# Shaping a nanobody against Mini-ribonuclease 3

The target is Mini-ribonuclease 3, a small RNA-cutting enzyme of the RNase III family.

Target sequence: MEEEGLLYAAPGKDPRLMQPLVLAYIGDAVYELMIRQYLIAQPNQRVHHLHQEATSYVSAKSQAKALDIWTPLLDEEELDIVRRGRNAKSGSAPRNTDIVIYRLATGFECLIGYLYCARRFGRLRELMDLILGKPLAGEASGAGPQHVAEPDPASDQPSEGD

Starting nanobody: QVQLQESGGGSVQPGGSLTLSCAASGYTSRTIKMGWFRQAPGKENEGVAAIVVGIGFTTYADSVKGRFTISRDNAKDTVYLRMNSLKPEDTAIYYCASLDVREGRRKYEYYWGQGTQVTVSS

Predicted complex (target, then binder):
Amino acid sequence: MEEEGLLYAAPGKDPRLMQPLVLAYIGDAVYELMIRQYLIAQPNQRVHHLHQEATSYVSAKSQAKALDIWTPLLDEEELDIVRRGRNAKSGSAPRNTDIVIYRLATGFECLIGYLYCARRFGRLRELMDLILGKPLAGEASGAGPQHVAEPDPASDQPSEGD
Amino acid sequence: QVQLQESGGGSVQPGGSLTLSCAASGYTSRTIKMGWFRQAPGKENEGVAAIVVGIGFTTYADSVKGRFTISRDNAKDTVYLRMNSLKPEDTAIYYCASLDVREGRRKYEYYWGQGTQVTVSS
């Protein structure tokens, strides 16, 4: 099995041991890449439309909202990675206006960087599909309004002890 | 336990407009995404549009881009589908759908309503 799914170079250490801000550093780029991949898969390919759309997805405010959506579905390991990113000190935090947003966005990017460096690409796709992806069609939708089978998340166990 | 109630369907001439609405009620932990799919006679279901709750990201089927707009009123738990420049090919039963996270973590379900008929004919 090819272990080199990272585009260029693998990190030199276990992703679980990487500094949170280093994970957020690569996670920022990986998220941008995934958003751009999503956008170029759409029918409209005009360059300035792509830039404008990408900007709305990648803002710290949008990242914080995406993290809020993901949080109920994260397992203990993923939640720990997010917390480390949120708690990491970056030197200079923005004053008074978006410190909470900034830290949430850092936690979001830290999780993405971790999953990418750990080669958890299927998990990344699952999480991205929650905030992007195609319209709700559901293959079971032909059965009508009574019931839809639950989608199976990645093979994680949720925290039962909240 | 989530209940979805569609409204706003009807008959219209080609080029006309309709706005569908879908009110959500009942209890879940959290709605992640709401949207619309449609089923035309003799065809498979087609996802039409979706909006991610809170964040507001939208997704559209290629067949409706530029003509349909989805939006949500968070205070009312209501999603809208504004359909402009309607074509006979848009004739279908339109179903509202939601993706919700259940109280138990890492479990989610799709729900959908009874549907509302949209007919576009000359």

The site is largely helical, with flanking loops. It includes the target's stretch from Ser62 to Leu73, where acidic Asp68 sits beside nonpolar Ile69, and a mostly nonpolar stretch from Leu130 to Leu136. The starting binder reaches it with all three binding loops (CDR1, CDR2 and CDR3) and some framework residues. Numbering runs sequentially along each chain and follows no antibody scheme.

All structures and binding outcomes here are computational estimates, and none has been measured. Each round makes one or more swaps in the reference, the best design so far.

## 1. E103P

Q: What does E103P do in CDR3?

A: Predicted binding is essentially unchanged, so the starting design remains the reference. Neither glutamate nor proline makes lasting contact with the target. Elsewhere, the binder's Ile32 gains the target's Leu130 while its Ile55 loses the target's Ser62.

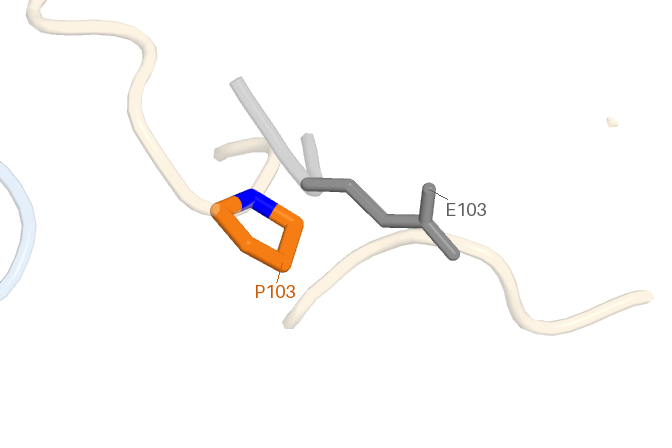
E103P, with no target residue near enough to draw; close-ups show the old side chain in gray, the new in orange and target residues in blue. Each close-up shows one of several predicted models, with close polar atoms joined by dashes; a bond that most other predictions lack is treated as absent in the text.

## 2. K33R+V53I+V101H+R106L

Q: How does K33R+V53I+V101H+R106L fare across the three loops?

A: It is predicted to weaken binding greatly and is dropped. The binder's Lys33 hydrogen-bonds to the backbone of target Asp129 and Leu132 and rests against Leu136. Arginine keeps only the Asp129 bond, adding a salt bridge to Glu139. Binder His101 adds target Pro72, but Leu106 only grazes target Leu73, and position 53 stays marginal. The binder shifts and its Arg30 loses target Asp68. These losses may outweigh the gains, though no single swap can be blamed.

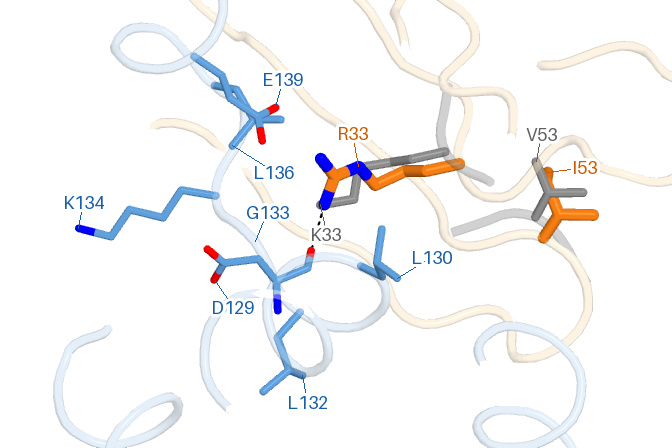
K33R+V53I near target Asp129, Leu132, Leu136 and Glu139.

## 3. K33M+I55L+V101I+E109R

Q: What comes of K33M+I55L+V101I+E109R?

A: This is a better predicted binder and becomes the reference. In CDR1, Met33 trades lysine's hydrogen bonds for a seat against target Leu130, Gly133, Pro135 and Leu136, a surface that plausibly suits a flexible, uncharged chain. In CDR2, Leu55 keeps target Ser62, Lys65, Ala66 and Ile69 and adds Ile131. In CDR3, Ile101 reaches target Pro72 as well as Leu73, while Arg109 brushes Glu150. The binder repositions and gives up some contacts through its Ile32 and Phe57. Better nonpolar fit is a likely explanation, but the credit belongs to the set.

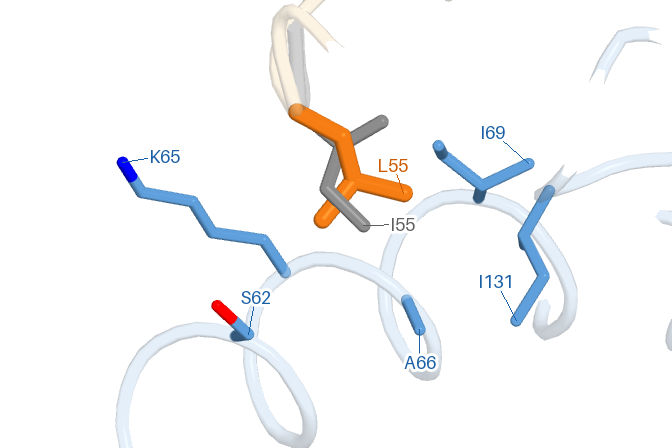
I55L among target Ser62, Lys65, Ala66, Ile69 and Ile131.

## 4. G54R+L99F+R106A+Y110F

Q: Where does G54R+L99F+R106A+Y110F leave the design?

A: It is far inferior by the score, and the reference stands. Binder Arg54 forms a salt bridge with target Asp68, and Phe99 spreads from target Pro135 onto Leu130 and Leu136. However, binder Ala106 loses arginine's contact with target Leu74, Phe110 loses tyrosine's contact with Pro135, and Ala97 leaves Leu136. The larger ring at 99 may disturb its CDR3 neighbours, although these swaps cannot be separated.

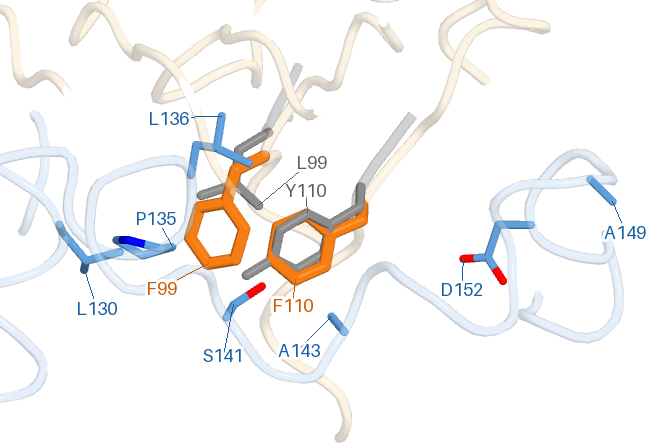
L99F+Y110F beside target Leu130, Pro135 and Leu136.

## 5. L55F+I101V

Q: What happens with L55F+I101V?

A: The pair is predicted to weaken binding and is not kept. Binder Phe55 retains target Ser62, Lys65 and Ile69 but loses Ala66 and Ile131, suggesting that a flat ring fits this helical surface less well than leucine. Val101 meets the same target residues as isoleucine, though its smaller size could also matter. The binder's Thr59 loses its hydrogen bond to target Tyr38.

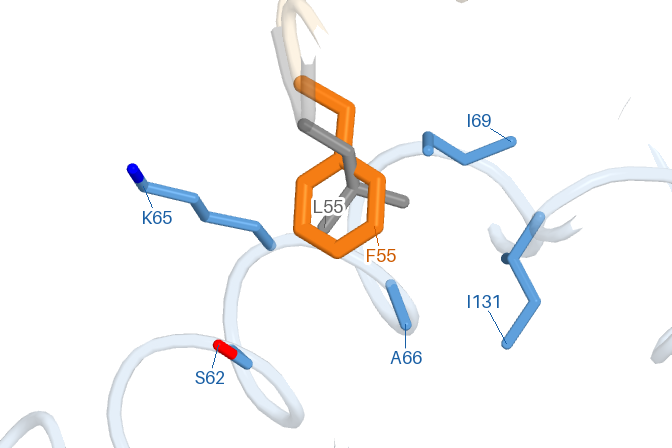
L55F with target Ser62, Lys65, Ala66, Ile69 and Ile131.

## 6. G35Y+V52I+L99I+I101N

Q: How does the binder respond to G35Y+V52I+L99I+I101N?

A: It becomes a much poorer predicted binder, and the swaps are discarded. The complex cannot be modelled reliably, so the new contacts are unknown. In the reference, binder Gly35 lies just beside target Leu136, where tyrosine may lack room. Asparagine at 101 also replaces a nonpolar partner of target Pro72 and Leu73 with a polar one. Both explanations are tentative.

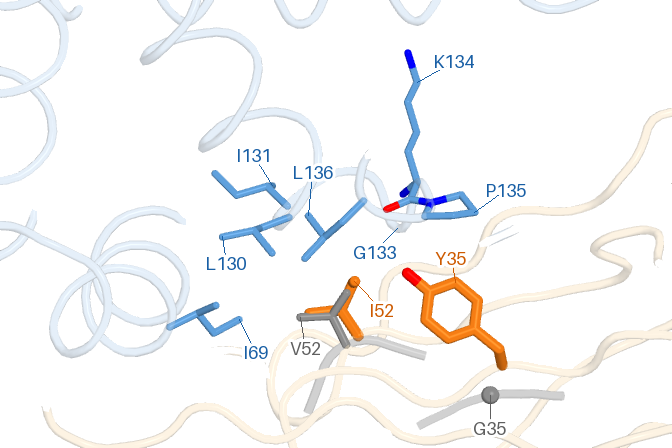
G35Y+V52I near target Ile131, Pro135 and Leu136.

## 7. G54Y

Q: What is the effect of G54Y in CDR2?

A: Predicted binding weakens, so glycine stays. The binder's Gly54 lies at the fringe of target Lys65, and tyrosine only skims Lys65 and Asp68. The ring seems to add bulk without finding a useful partner.

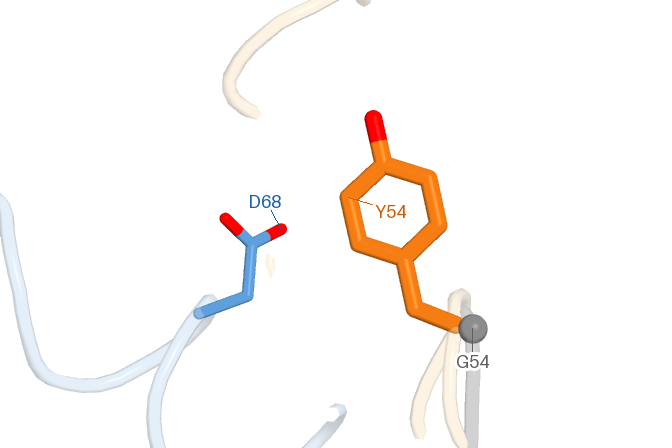
G54Y next to target Asp68.

## 8. F57H+Y108E

Q: How does F57H+Y108E compare with the reference?

A: It is inferior by the score and is set aside. Binder His57 still meets target Tyr57, as phenylalanine does. In CDR3, Tyr108 lies against target Leu73 and Leu130, whereas glutamate hardly reaches Leu73. A carboxylate is probably a poor substitute for a ring against two leucines. The binder's Asn45 and Thr59 also lose hydrogen bonds, and histidine may share responsibility.

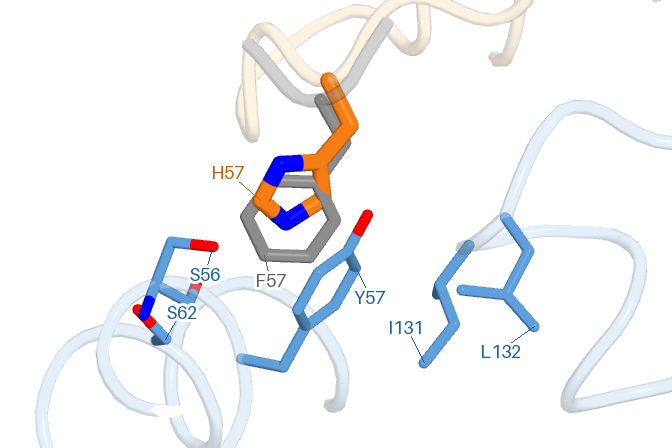
F57H near target Tyr57, Ser62, Ile131 and Leu132.

## 9. R102N

Q: What does R102N change in CDR3?

A: Predicted binding stays about level, and the reference is retained. Neither side chain holds onto the target. The binder's Tyr110 moves from target Pro135 to Ala143, and its Asn45 loses a backbone hydrogen bond to Ala143, with no clear net effect.

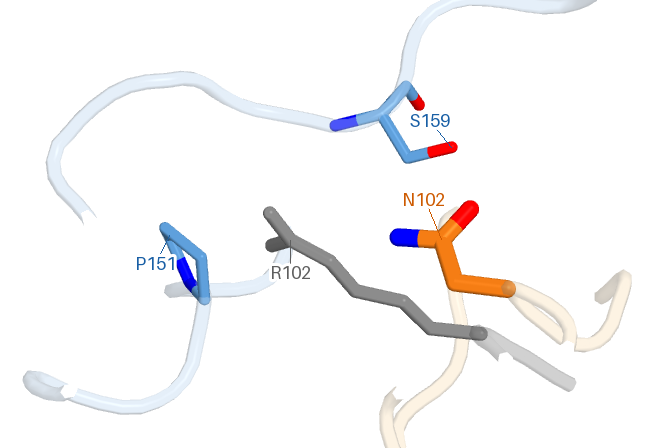
R102N with target Pro151 and Ser159.

## 10. G54K

Q: What follows from G54K in CDR2?

A: It is predicted to strengthen binding and joins the reference. Where glycine offers almost nothing, the binder's Lys54 lies along target Asp68 and Ile69 and forms a salt bridge with Asp68. Its hydrocarbon stem and positive tip appear to match this nonpolar and acidic pair, as tyrosine does not. Arginine makes a similar bridge in round 4, where the three accompanying swaps may mask a benefit.

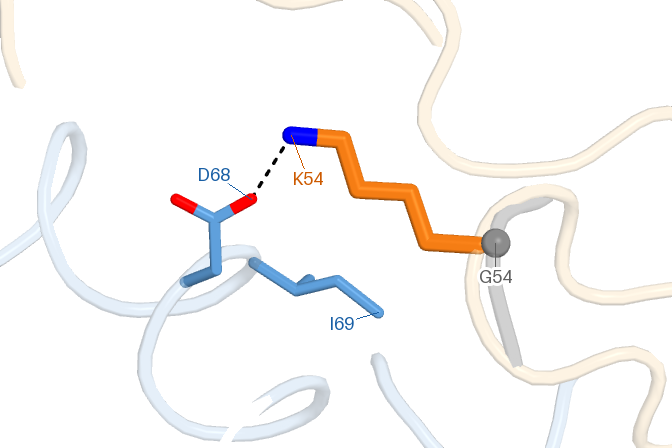
G54K beside target Asp68 and Ile69.

## 11. V52T+L99F+I101L+R109K

Q: What is the result of V52T+L99F+I101L+R109K?

A: The design is far inferior by the score, and none of these swaps is kept. The binder's Arg109 forms a salt bridge with target Glu150 in the current reference, and lysine loses it. Binder Thr52 keeps target Ile131, while Phe99 and Leu101 touch more target residues than their predecessors. Yet the binder shifts, and its Arg106 leaves target Leu73 and Asp75. Phe99 again features in a large setback, though never on its own.

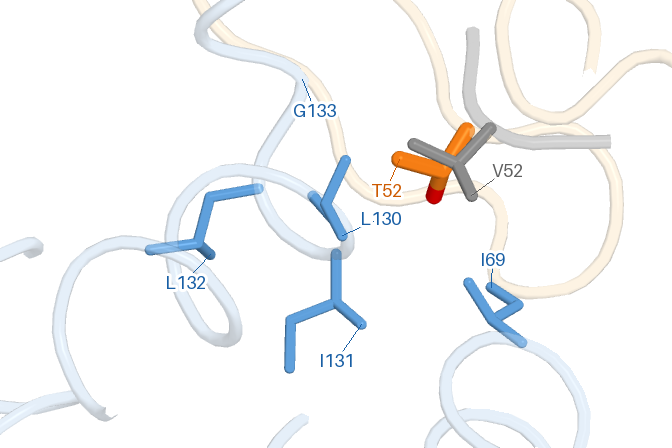
V52T near target Ile69, Leu130 and Ile131.

## 12. R105S+Y108D

Q: How does CDR3 take R105S+Y108D?

A: Predicted binding weakens sharply, and the reference holds. Position 105 has no lasting target contact either way. The binder's Tyr108 rests on target Leu130, but aspartate only skirts Leu73 and Leu130, and binder Arg106 loses target Leu73 and Asp75. Together with round 8, this suggests that an acid is unsuited to position 108, although both tests include a second swap.

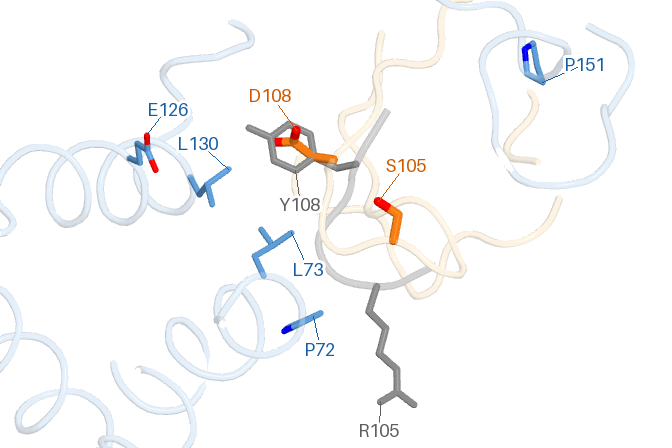
R105S+Y108D near target Leu73, Glu126 and Leu130.

## 13. L55W+T59Y+L99N+R109K

Q: What does L55W+T59Y+L99N+R109K produce?

A: It gives a much poorer predicted binder and is abandoned. No dependable bound arrangement emerges, so only the old contacts can be read. Binder Leu55 nestles between target Ser62, Ile69 and Ile131, Thr59 hydrogen-bonds to target Tyr38, Leu99 covers Pro135, and Arg109 pairs with Glu150. Large rings may crowd the first two spots, but all four interactions are at risk together.

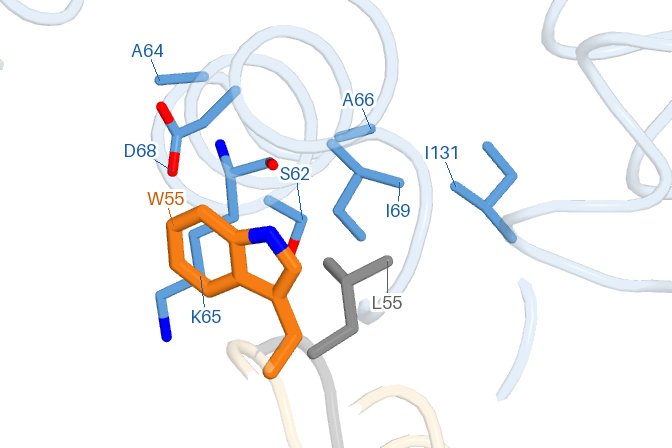
L55W among target Ser62, Lys65, Ala66, Ile69 and Ile131.

## 14. V52I

Q: What difference does V52I make in CDR2?

A: The two designs are about equal by the score, so valine remains. Both side chains lie against target Ile131, and the extra methylene finds no new partner, while binder Trp112 loses target Ala143. This tolerance suggests that V52I alone does not explain round 6.

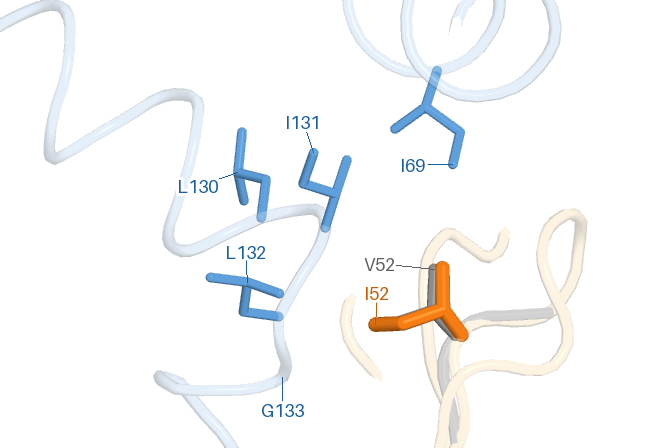
V52I beside target Ile131 and its neighbours.

## 15. R102I+E103P

Q: How does R102I+E103P turn out in CDR3?

A: The pair is predicted to strengthen binding and is carried into the reference. Neither position touches the target steadily before or after, and the one addition is framework Asp62 meeting target Pro43, so contacts hardly explain the gain. The pair might favor a useful loop shape. However, E103P alone is neutral in the starting design, as is R102N in round 9, so neither isoleucine nor proline can take sole credit.

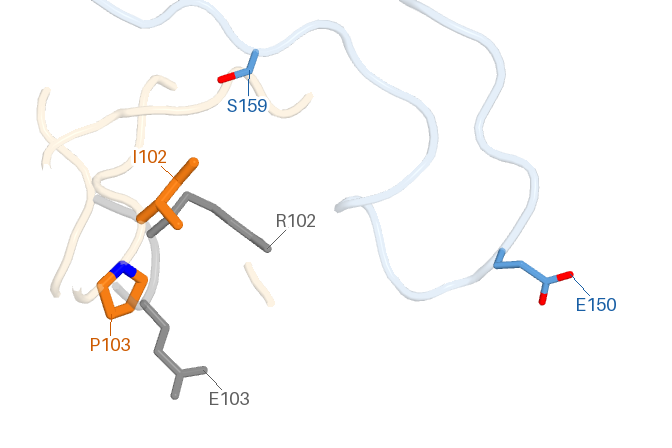
R102I+E103P with target Glu150 and Ser159.

## 16. M33Q+K54L+F57P+D100N

Q: What happens under M33Q+K54L+F57P+D100N?

A: Predicted binding falls steeply, and the swaps are rejected. Binder Gln33 hydrogen-bonds to the backbone of target Asp129 and Leu130 but gives up methionine's nonpolar contacts with Leu130 and Pro135. Leu54 keeps target Ile69 but cannot form the salt bridge to Asp68. Pro57 still meets target Tyr57, and position 100 stays out of contact. The changes at 33 and 54 are plausible causes, though proline could also strain CDR2.

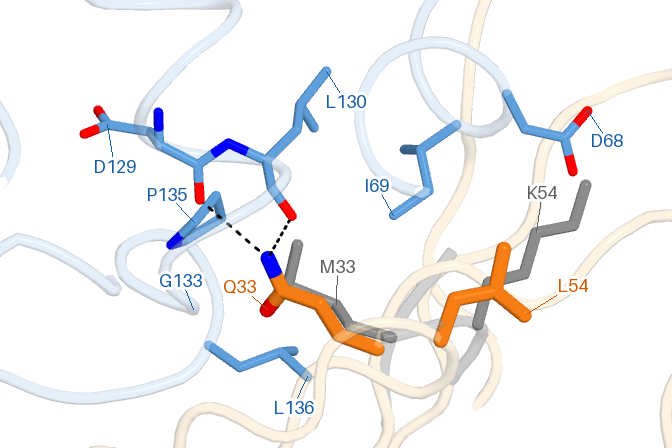
M33Q+K54L near target Asp68, Ile69, Asp129, Leu130 and Pro135.

## 17. A97R

Q: What does A97R do at the base of CDR3?

A: This single swap is predicted to weaken binding greatly, so alanine stays. Alanine lightly touches target Leu136, and arginine only grazes Pro135 and Leu136. The binder shifts, with its Met33 losing target Leu136, Leu99 losing Pro135 and Phe37 losing Ala143. A long, charged chain here probably pushes its neighbours off the nonpolar patch.

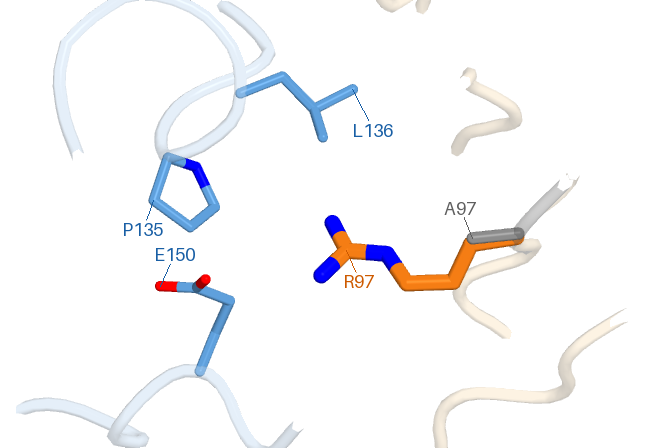
A97R near target Pro135, Leu136 and Glu150.

## What this target wants

The best design is the reference from round 15, carrying K33M+G54K+I55L+V101I+R102I+E103P+E109R. It is a far better predicted binder than the start, and its interface is modelled with confidence.

Final nanobody: QVQLQESGGGSVQPGGSLTLSCAASGYTSRTIMMGWFRQAPGKENEGVAAIVVKLGFTTYADSVKGRFTISRDNAKDTVYLRMNSLKPEDTAIYYCASLDIIPGRRKYRYYWGQGTQVTVSS

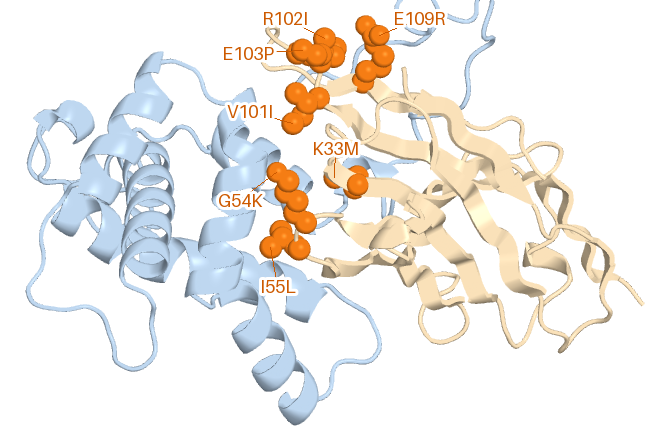
The final complex, with the target in pale blue, the binder in pale orange and side chains that differ from the start as orange spheres.

The predictions favor nonpolar cover for the target's Leu130 to Leu136 stretch, supplied by binder Met33, Leu99 and Tyr110, with small Ala97 leaving them room. Valine or isoleucine at binder position 52 suits target Ile131. Along the target's Ser62 to Leu73 stretch, they favor leucine at binder position 55, isoleucine at 101, tyrosine at 108 and, most directly shown, lysine at 54 to pair with target Asp68.

Around this core, the final model places binder Phe57 against target Tyr57, Thr59 bonded to Tyr38, Arg106 paired with Glu76, and framework Trp112 along Ala143 to Pro145. Binder Ile102 and Pro103 are favored together without steady contacts of their own.

The predictions argue most clearly against arginine at binder position 97 and tyrosine at 54. With less certainty, since these swaps come in groups, they disfavor aromatic rings at 55 and 99, acids at 108, polar replacements for Met33, and removal of Arg106 or Arg109.